The target was a subunit of the trafficking protein particle (TRAPP) complex, which helps direct vesicle traffic in cells. Its binding site ran along one face of a helix and spread onto neighboring strands and loops, with a hydrophobic center and acidic residues at either end.

Target sequence: MAVCAAIIGKDNSPKYFTCLNPYDELNLQYKVLSSLDVVEEKLNSGTKSGSDIRELYLGMLYSLETHKIYGYVTNTKIKFVIIVDSTNIAIRDNEIRSMFRKLHSIYADYVCNPFHIPGDQITSKSFDERVKNIMTGNA

The starting design, a 67-residue helical minibinder: SDAGLSPAERRQRRRQREAREKLLWLRQIMRRYRKKKEDASEPPDPADLALLAEAHAKVVREFERAQ

This is the structural model for those sequences.
């Protein structure tokens, strides 16, 4: 399972953040903020892959002794970050990909609501529950 | 507006917005941290303060570079 998930606008504005353990919040916020530099590096160094369509999943952005940080960027430059514990050796790349696809889907549903104000942070409790379910494998 | 800007000028404006948003986000993180410590009647942890200071210096440097 993931311990942290975040959604960041193309201008680096935070749209959403959650983590499972509140005592880790500061360190996880810092890791998400730091990951944006790596996301930018990957986007700037990437020419389109061999097809016409850039793969949205960026893979592992960086690995620390305690955490592994993964990235995913939509074609509209919305950034998603997922963090897992490094001790979770059972989690596979396809599981991370699946979590990102689910996050992207619920984000798209949320921002397509005509009452959603573009640019606002996401504060919906039902959205938070859906993200937590994705992170823990209950989605 | 961006309509008359060169590609380099558009990149510079984007970097400025991105750096500003990071600085605002960091301020939000710091406010939440202070409130959590106040609500728990706990002093700030020196390791946390060092982490925040490091983050602050990095983001300020980005902001200054983007000006």
């Amino acid at each position: 399972m993931a311990v942290c998930a975040a959604i960041i606008g193309k201008d680096n504005s935070p749209k959403y953040f959650t983590c499972l353990n509140p005592y880790d919040e500061l360190n996880l916020q810092y890791k998400v903020l730091s990951s944006l530099d790596v996301v930018e590096e990957k986007l700037n160094s990437g020419t389109k892959s061999g097809s016409d369509i850039r793969e949205l999943y960026l893979g592992m952005l960086y690995s620390l002794e305690t955490h592994k940080i993964y990235g995913y960027v939509t074609n509209t430059k919305i950034k998603f970050v997922i963090i897992v514990d490094s001790t979770n050796i059972a989690i596979r790349d396809n599981e991370i990909r699946s979590m990102f696809r689910k996050l992207h889907s619920i984000y798209a549903d949320y921002v397509c609501n005509p009452f959603h104000i573009p640019g606002d942070q996401i504060t919906s409790k039902s959205f938070d529950e859906r993200v937590k379910n994705i992170m823990t494998g209950n989605a | 507006s961006d309509a008359g800007l060169s590609p380099a000028e558009r990149r510079q404006r984007r970097r400025q917005r991105e750096a500003r948003e990071k600085l605002l986000w960091l301020r939000q993180i710091m406010r939440r941290y202070r409130k959590k410590k106040e609500d728990a009647s706990e002093p700030p942890d020196p390791a946390d303060l060092a982490l925040l200071a490091e983050a602050h210096a990095k983001v300020v440097r980005e902001f200054e570079r983007a000006q």

All structures and binding outcomes here came from computation, and none was measured in an experiment.

In the starting model, the binder's first helix placed W25 against target I8, P14, V32, L33 and L36. Binder I29 and Y33, with L51, L52 and A55 from the second helix, covered the patch around target L26, Q29 and Y30. Salt bridges flanked this center, from binder K22 and K58 to target D37, and from binder R32 and K36 to target E25. Each mutation was made in the best design so far, called the reference, and judged against it.

The first design carried E18R, and computed binding went down. Binder E18, on the first helix, had rested against target D11 and N12, close to the like charge of target E40. Arginine might seem suited to such acidic surroundings, but the mutant could not be placed reliably on the target, leaving no new contacts to explain the result.

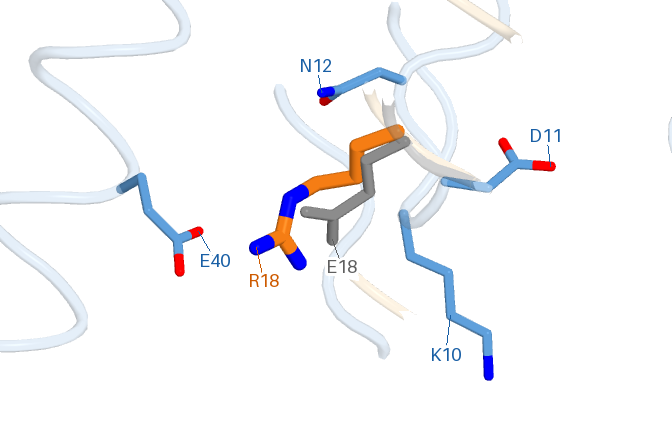
E18R is overlaid on the reference pose, with the old side chain in gray, the new one in orange, and target K10, D11, N12 and E40 in blue. Here and below, any dashes link polar atoms that lie close in one sampled model; the text counts only contacts that most of the models share.

E21Y, one turn along the helix, gave a poorer predicted binder. The glutamate had lain against the target loop of D11, N12 and S13, despite sharing a charge with D11. With tyrosine, the binding arrangement became uncertain. A bulky aromatic ring may have been hard to fit beside these small polar residues.

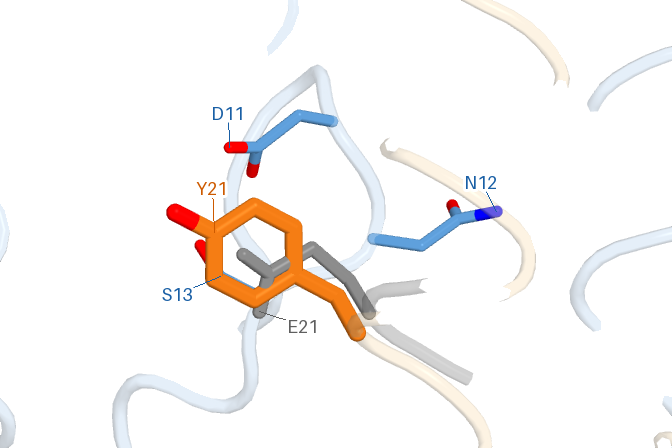
Binder mutation E21Y is shown beside target D11, N12 and S13.

With E18H, the modelled interaction got weaker. Histidine leaned on target E40 and gave up the glutamate's contacts with target D11 and N12. Binder E21 also lost target S13, and binder K22 lost target N12. Loosening the hold on this loop plausibly cost more than removing a negative charge gained.

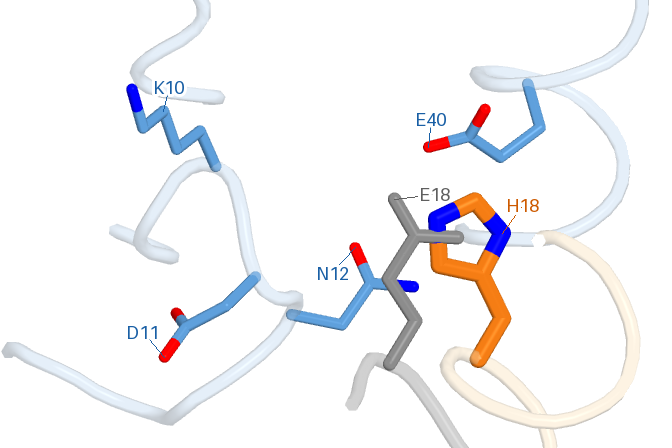
E18H appears with target K10, D11, N12 and E40.

On the second helix, L51Q was computed to be unfavorable. The leucine had packed against target N27 and Y30, whereas the glutamine design had no dependable placement. Glutamine is similar in size but ends in a polar amide, which is costly to shield from water and probably made a poor partner for the tyrosine ring.

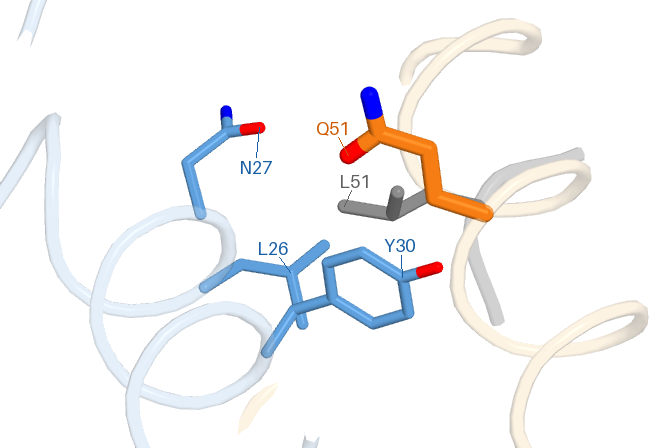
L51Q is overlaid on the reference pose near target L26, N27 and Y30.

E62N left computed binding about the same. Binder E62, on the second helix, had sat near the like charge of target D37, and asparagine removed that pairing without forming a lasting contact. Elsewhere, binder W25 lost target L36, binder D48 lost target L26, and the salt bridge from binder K36 to target E25 disappeared. These losses may have offset any relief from repulsion. The starting design remained the reference.

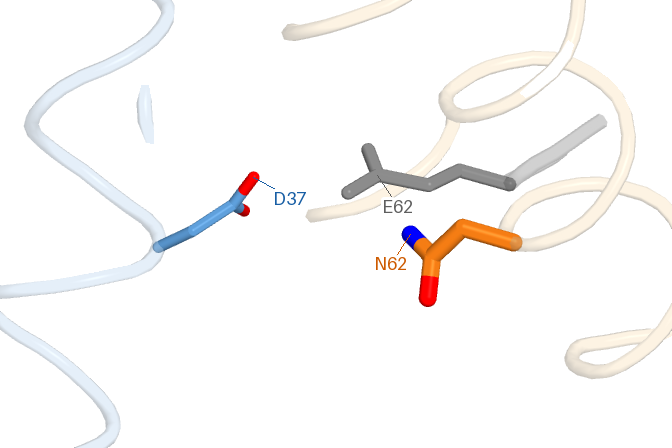
Binder mutation E62N is drawn next to target D37.

W25F, in the middle of the first helix, made computed binding go up. Phenylalanine kept the packing against target I8, P14, L33 and L36, while giving up tryptophan's contact with target V32 and its hydrogen bond to target Q29. Its neighbors adjusted too. Binder E18 traded target D11 for E40, and binder Q28 met target P14. Binder E21 gained a hydrogen bond to target N12, left target S13 and moved its charge away from target D11. The smaller ring may have let the helix settle more comfortably, which would explain how a side chain with fewer contacts could do better. This design became the reference.

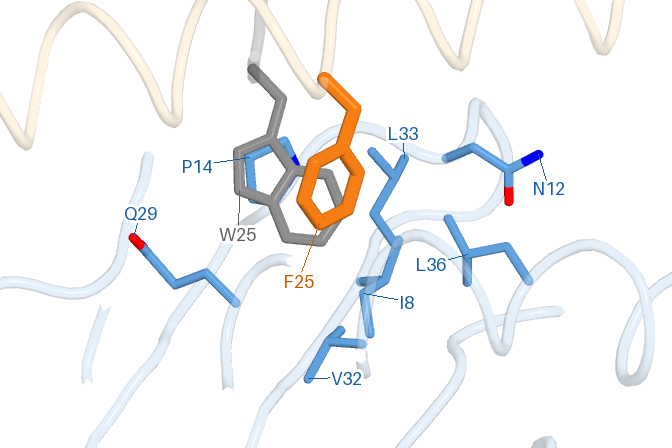
W25F is shown among target I8, N12, P14, Q29, V32, L33 and L36.

L51S produced a far poorer predicted binder. In the new reference, the leucine touched target L26, N27 and Y30; with serine, no trustworthy complex emerged. Serine is both short and polar, so it could replace little of leucine's hydrophobic surface. Together with L51Q, this suggested that the patch needed a nonpolar cover.

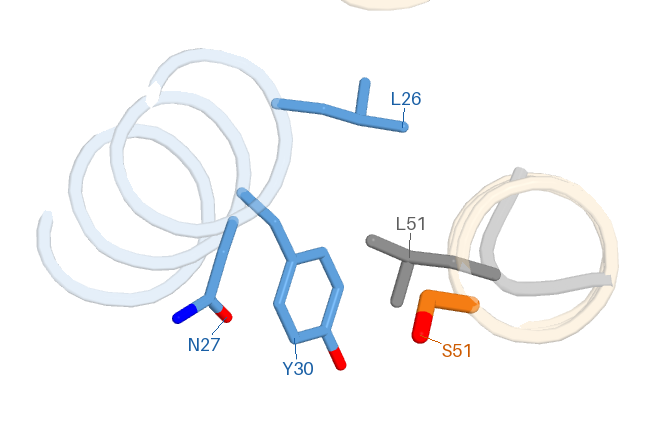
L51S appears opposite target L26, N27 and Y30.

With L51F at the same position, the modelled interaction got much stronger. Phenylalanine contacted target L26, N27 and Y30, just as leucine had, so the gain probably lay in how fully it covered them. A broad aromatic ring can bury more surface against a leucine and a tyrosine, a reading consistent with both polar substitutions. The only addition elsewhere, binder E21 approaching the like charge of target E40, was unlikely to have helped. L51F joined W25F in the reference.

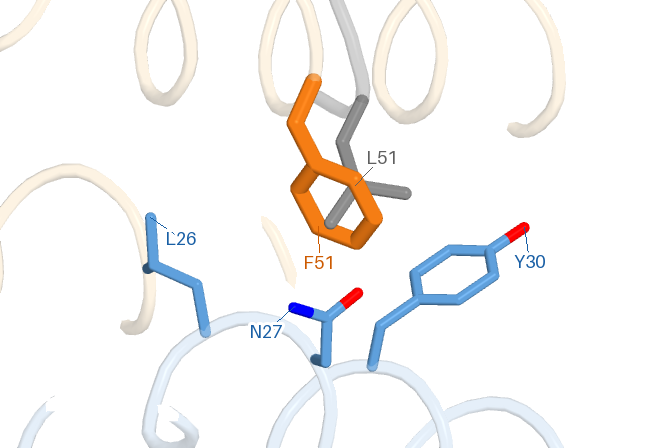
L51F is drawn with target L26, N27 and Y30.

E18R was tried again in this background, and computed binding hardly moved. By now binder E18 lay against target E40 instead of the loop, and arginine kept that contact. Binder R17 gained a salt bridge to target E40, while binder E21 lost its packing on target D11. The same mutation had been unfavorable in the starting design, so its predicted effect depended on the rest of the interface. It was not carried forward.

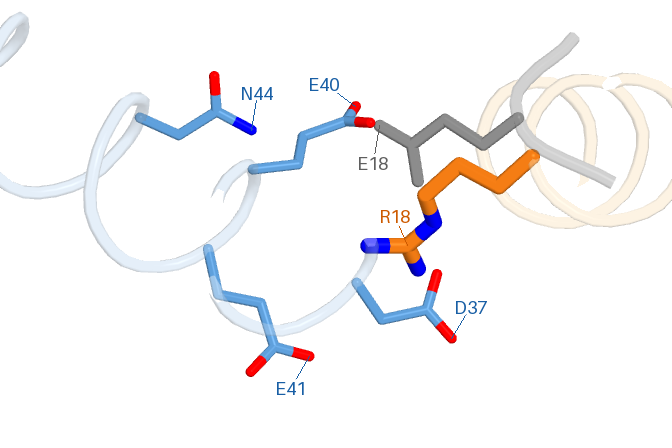
E18R is shown near target D37, E40, E41 and N44.

I29L sent computed binding sharply down. The isoleucine, on the first helix, had fitted against target Q29 and L33, and the leucine design could not be positioned with confidence. The two side chains have the same size and similar hydrophobicity, but isoleucine branches one carbon nearer the backbone. Shape therefore seemed to matter at this central position, although no contact showed exactly how.

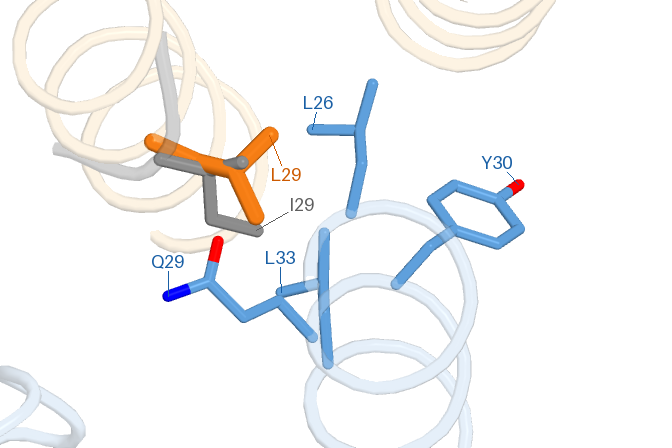
Binder mutation I29L appears with target L26, Q29, Y30 and L33.

Mutation L26M, on the binder's first helix, was computed to be favorable. The leucine had only grazed target L33, whereas methionine packed properly against it. Its longer, unbranched and flexible side chain probably reached a hydrophobic surface that leucine could not, alongside binder F25 and I29. The reference now carried W25F, L26M and L51F.

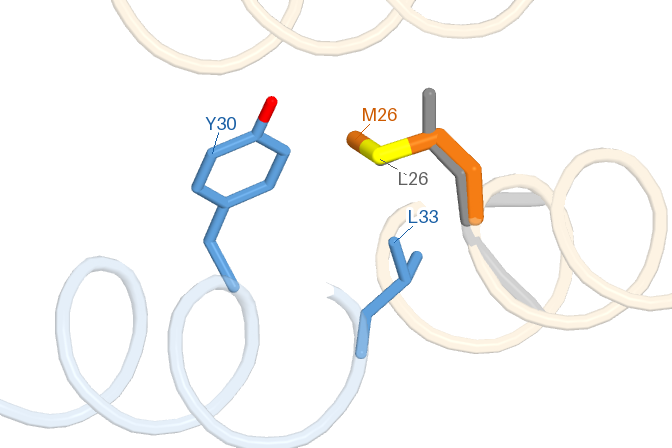
Binder mutation L26M is drawn beside target Y30 and L33.

E21L weakened the modelled interaction. The glutamate had touched target D11 and N12 and formed a hydrogen bond with N12; leucine kept only the packing on N12. Removing the like charge near target E40 apparently did not compensate. With tyrosine also unfavorable here, the loop seemed to prefer a flexible polar partner to a largely hydrophobic one.

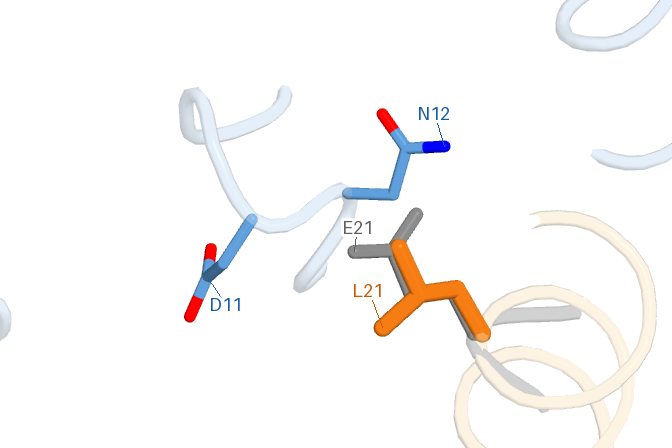
E21L is shown with target D11 and N12.

F25S was computed to be strongly unfavorable. The ring had packed against target I8, P14, L33 and L36, and serine held no stable contact at all. The binder shifted on the target, losing the packing of binder K22 on target D37 and the salt bridge from binder R32 to target E25. Position 25 thus looked like an anchor: it could shrink from tryptophan to phenylalanine, but still needed substantial hydrophobic bulk.

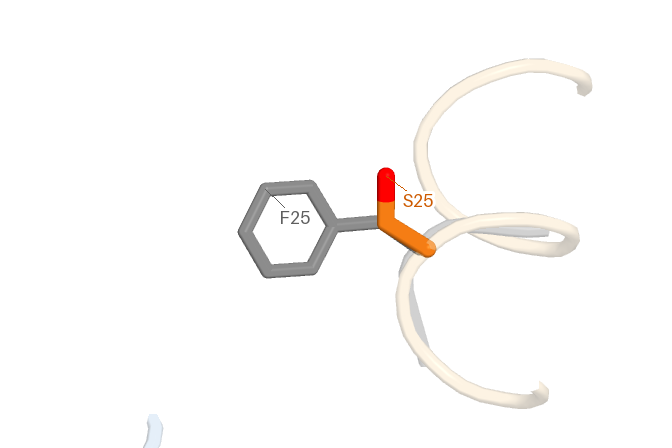
F25S is shown with the old binder overlaid on the new pose and no target residue near enough to draw.

L24E made no appreciable difference to computed binding. Neither leucine nor glutamate engaged the target consistently, although the position lay next to binder F25. Successive residues in a helix point about 100 degrees apart, so an anchor's neighbor can miss the interface entirely. The reference kept its leucine.

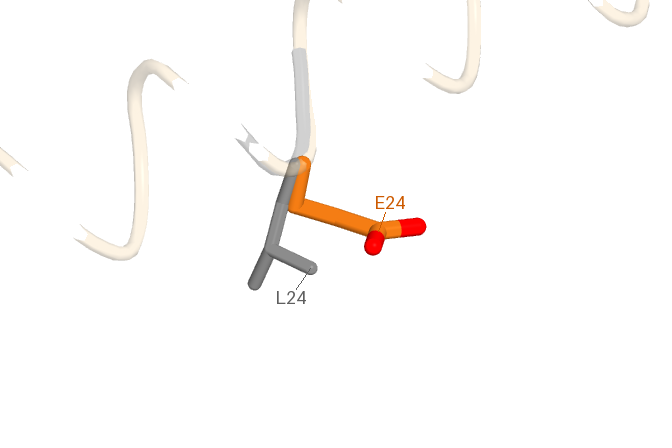
L24E appears on the binder, with no target residue within drawing range.

After R32A, the modelled interaction was about as strong as before. Binder R32 had formed a salt bridge with target E25, and alanine made no persistent contact. Salt bridges at the edge of an interface often contribute little, because water solvates the separated charges well. Binder K36 also paired with target E25, which may have cushioned the loss. The mutation was not kept.

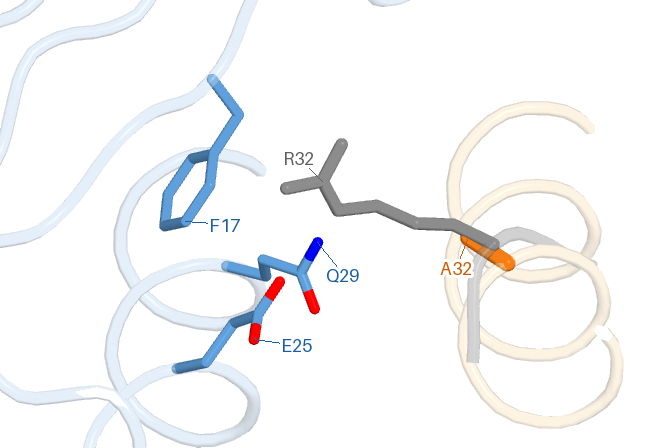
R32A is drawn with target F17, E25 and Q29.

Y33R, one residue along, gave a much poorer predicted binder. The tyrosine had rested on target L26, and the arginine design had no well-defined binding arrangement. A positive charge near target E25 might have looked attractive, but it probably could not replace an aromatic ring covering a leucine. Binder D48, F51 and L52 also gathered around target L26 in the reference, making it a meeting point for both helices.

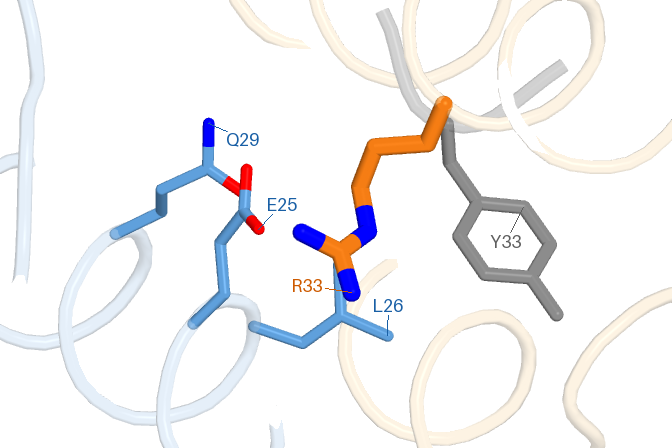
Y33R is overlaid on the reference pose beside target E25, L26 and Q29.

R32G was computed to be roughly neutral. Like alanine, glycine gave up the salt bridge to target E25 and put no steady contact in its place. Glycine also tends to destabilize helices, yet no clear penalty appeared in the prediction. The reference stayed as it was.

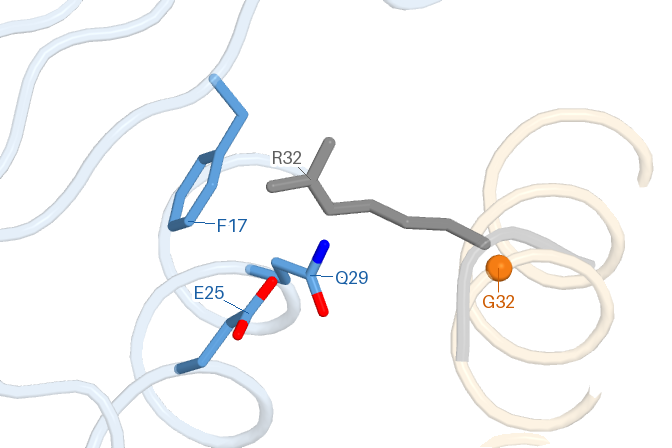
R32G is shown near target F17, E25 and Q29.

With K36H, computed binding stayed about level. The lysine, toward the end of the first helix, had formed a salt bridge with target E25, which the shorter and mostly uncharged histidine only brushed. This bridge too seemed dispensable, at least with binder R32 present. The mutation was not adopted.

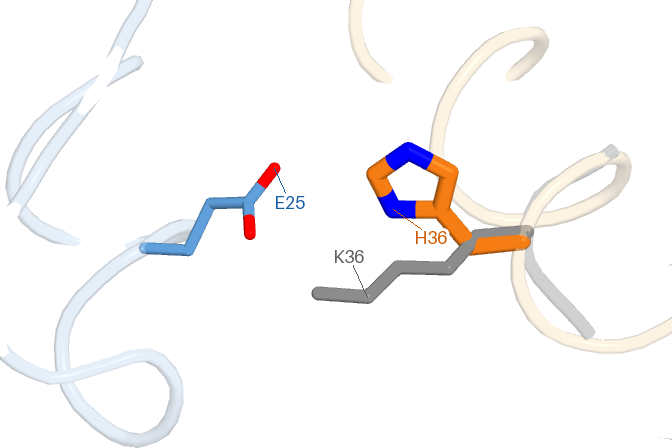
Binder mutation K36H appears next to target E25.

R32D reversed a charge and left the modelled interaction essentially unchanged. Aspartate lost the salt bridge to target E25 and made only glancing contact with target Q121, while binder I29 lost its packing on target L33. The short side chain may have kept its charge clear of target E25. Since alanine, glycine and aspartate were all tolerated, position 32 appeared to contribute little, and the reference was retained.

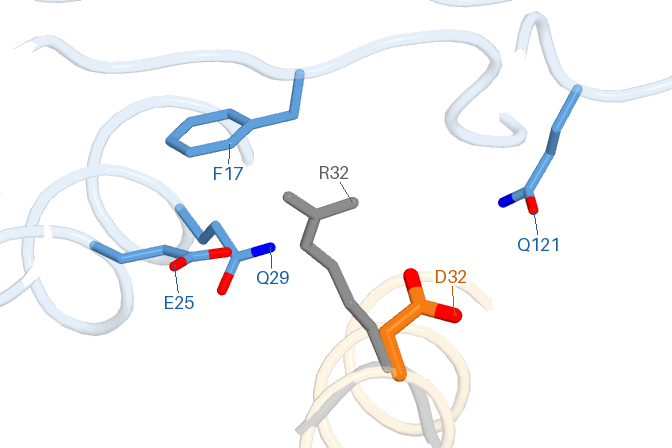
R32D is drawn with target F17, E25, Q29 and Q121.

The best design overall combined W25F, L26M and L51F. It was a far better predicted binder than the starting design, and its interface was modelled with confidence.

Final sequence: SDAGLSPAERRQRRRQREAREKLLFMRQIMRRYRKKKEDASEPPDPADLAFLAEAHAKVVREFERAQ

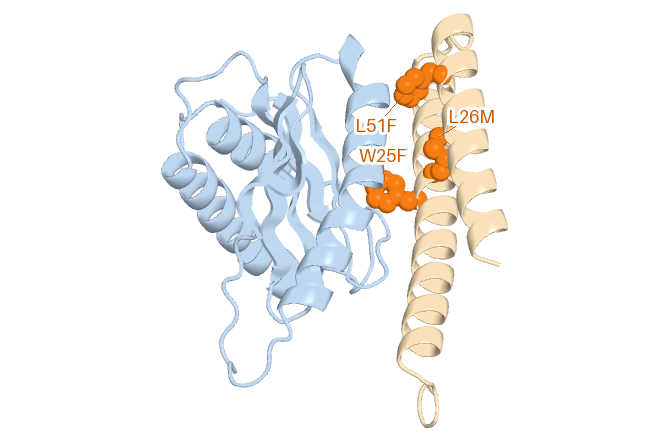
The whole final complex is shown with the target in pale blue, the binder in pale orange, and the mutated side chains F25, M26 and F51 as orange spheres.

Against this target, the predictions favored a closely fitted hydrophobic center built from both binder helices. On the first, they preferred phenylalanine at position 25 against target I8, P14, L33 and L36, methionine at 26 reaching target L33, isoleucine at 29 against target Q29 and L33, and tyrosine at 33 over target L26. On the second, phenylalanine at 51, covering target L26, N27 and Y30, gave the largest predicted gain. Beside the target's D11 and N12 loop, glutamate was the best residue tried at binder position 21, and neither replacement improved on glutamate at 18.

The changes to avoid, as computed, were small or polar side chains at binder positions 25 and 51, leucine at 29, arginine at 33, and leucine or tyrosine at 21. Binder positions 24, 32, 36 and 62 each tolerated the single mutations tried. Despite the site's acidic edges, no change of charge improved predicted binding; the gains came from adjusting the size and shape of nonpolar side chains at its center.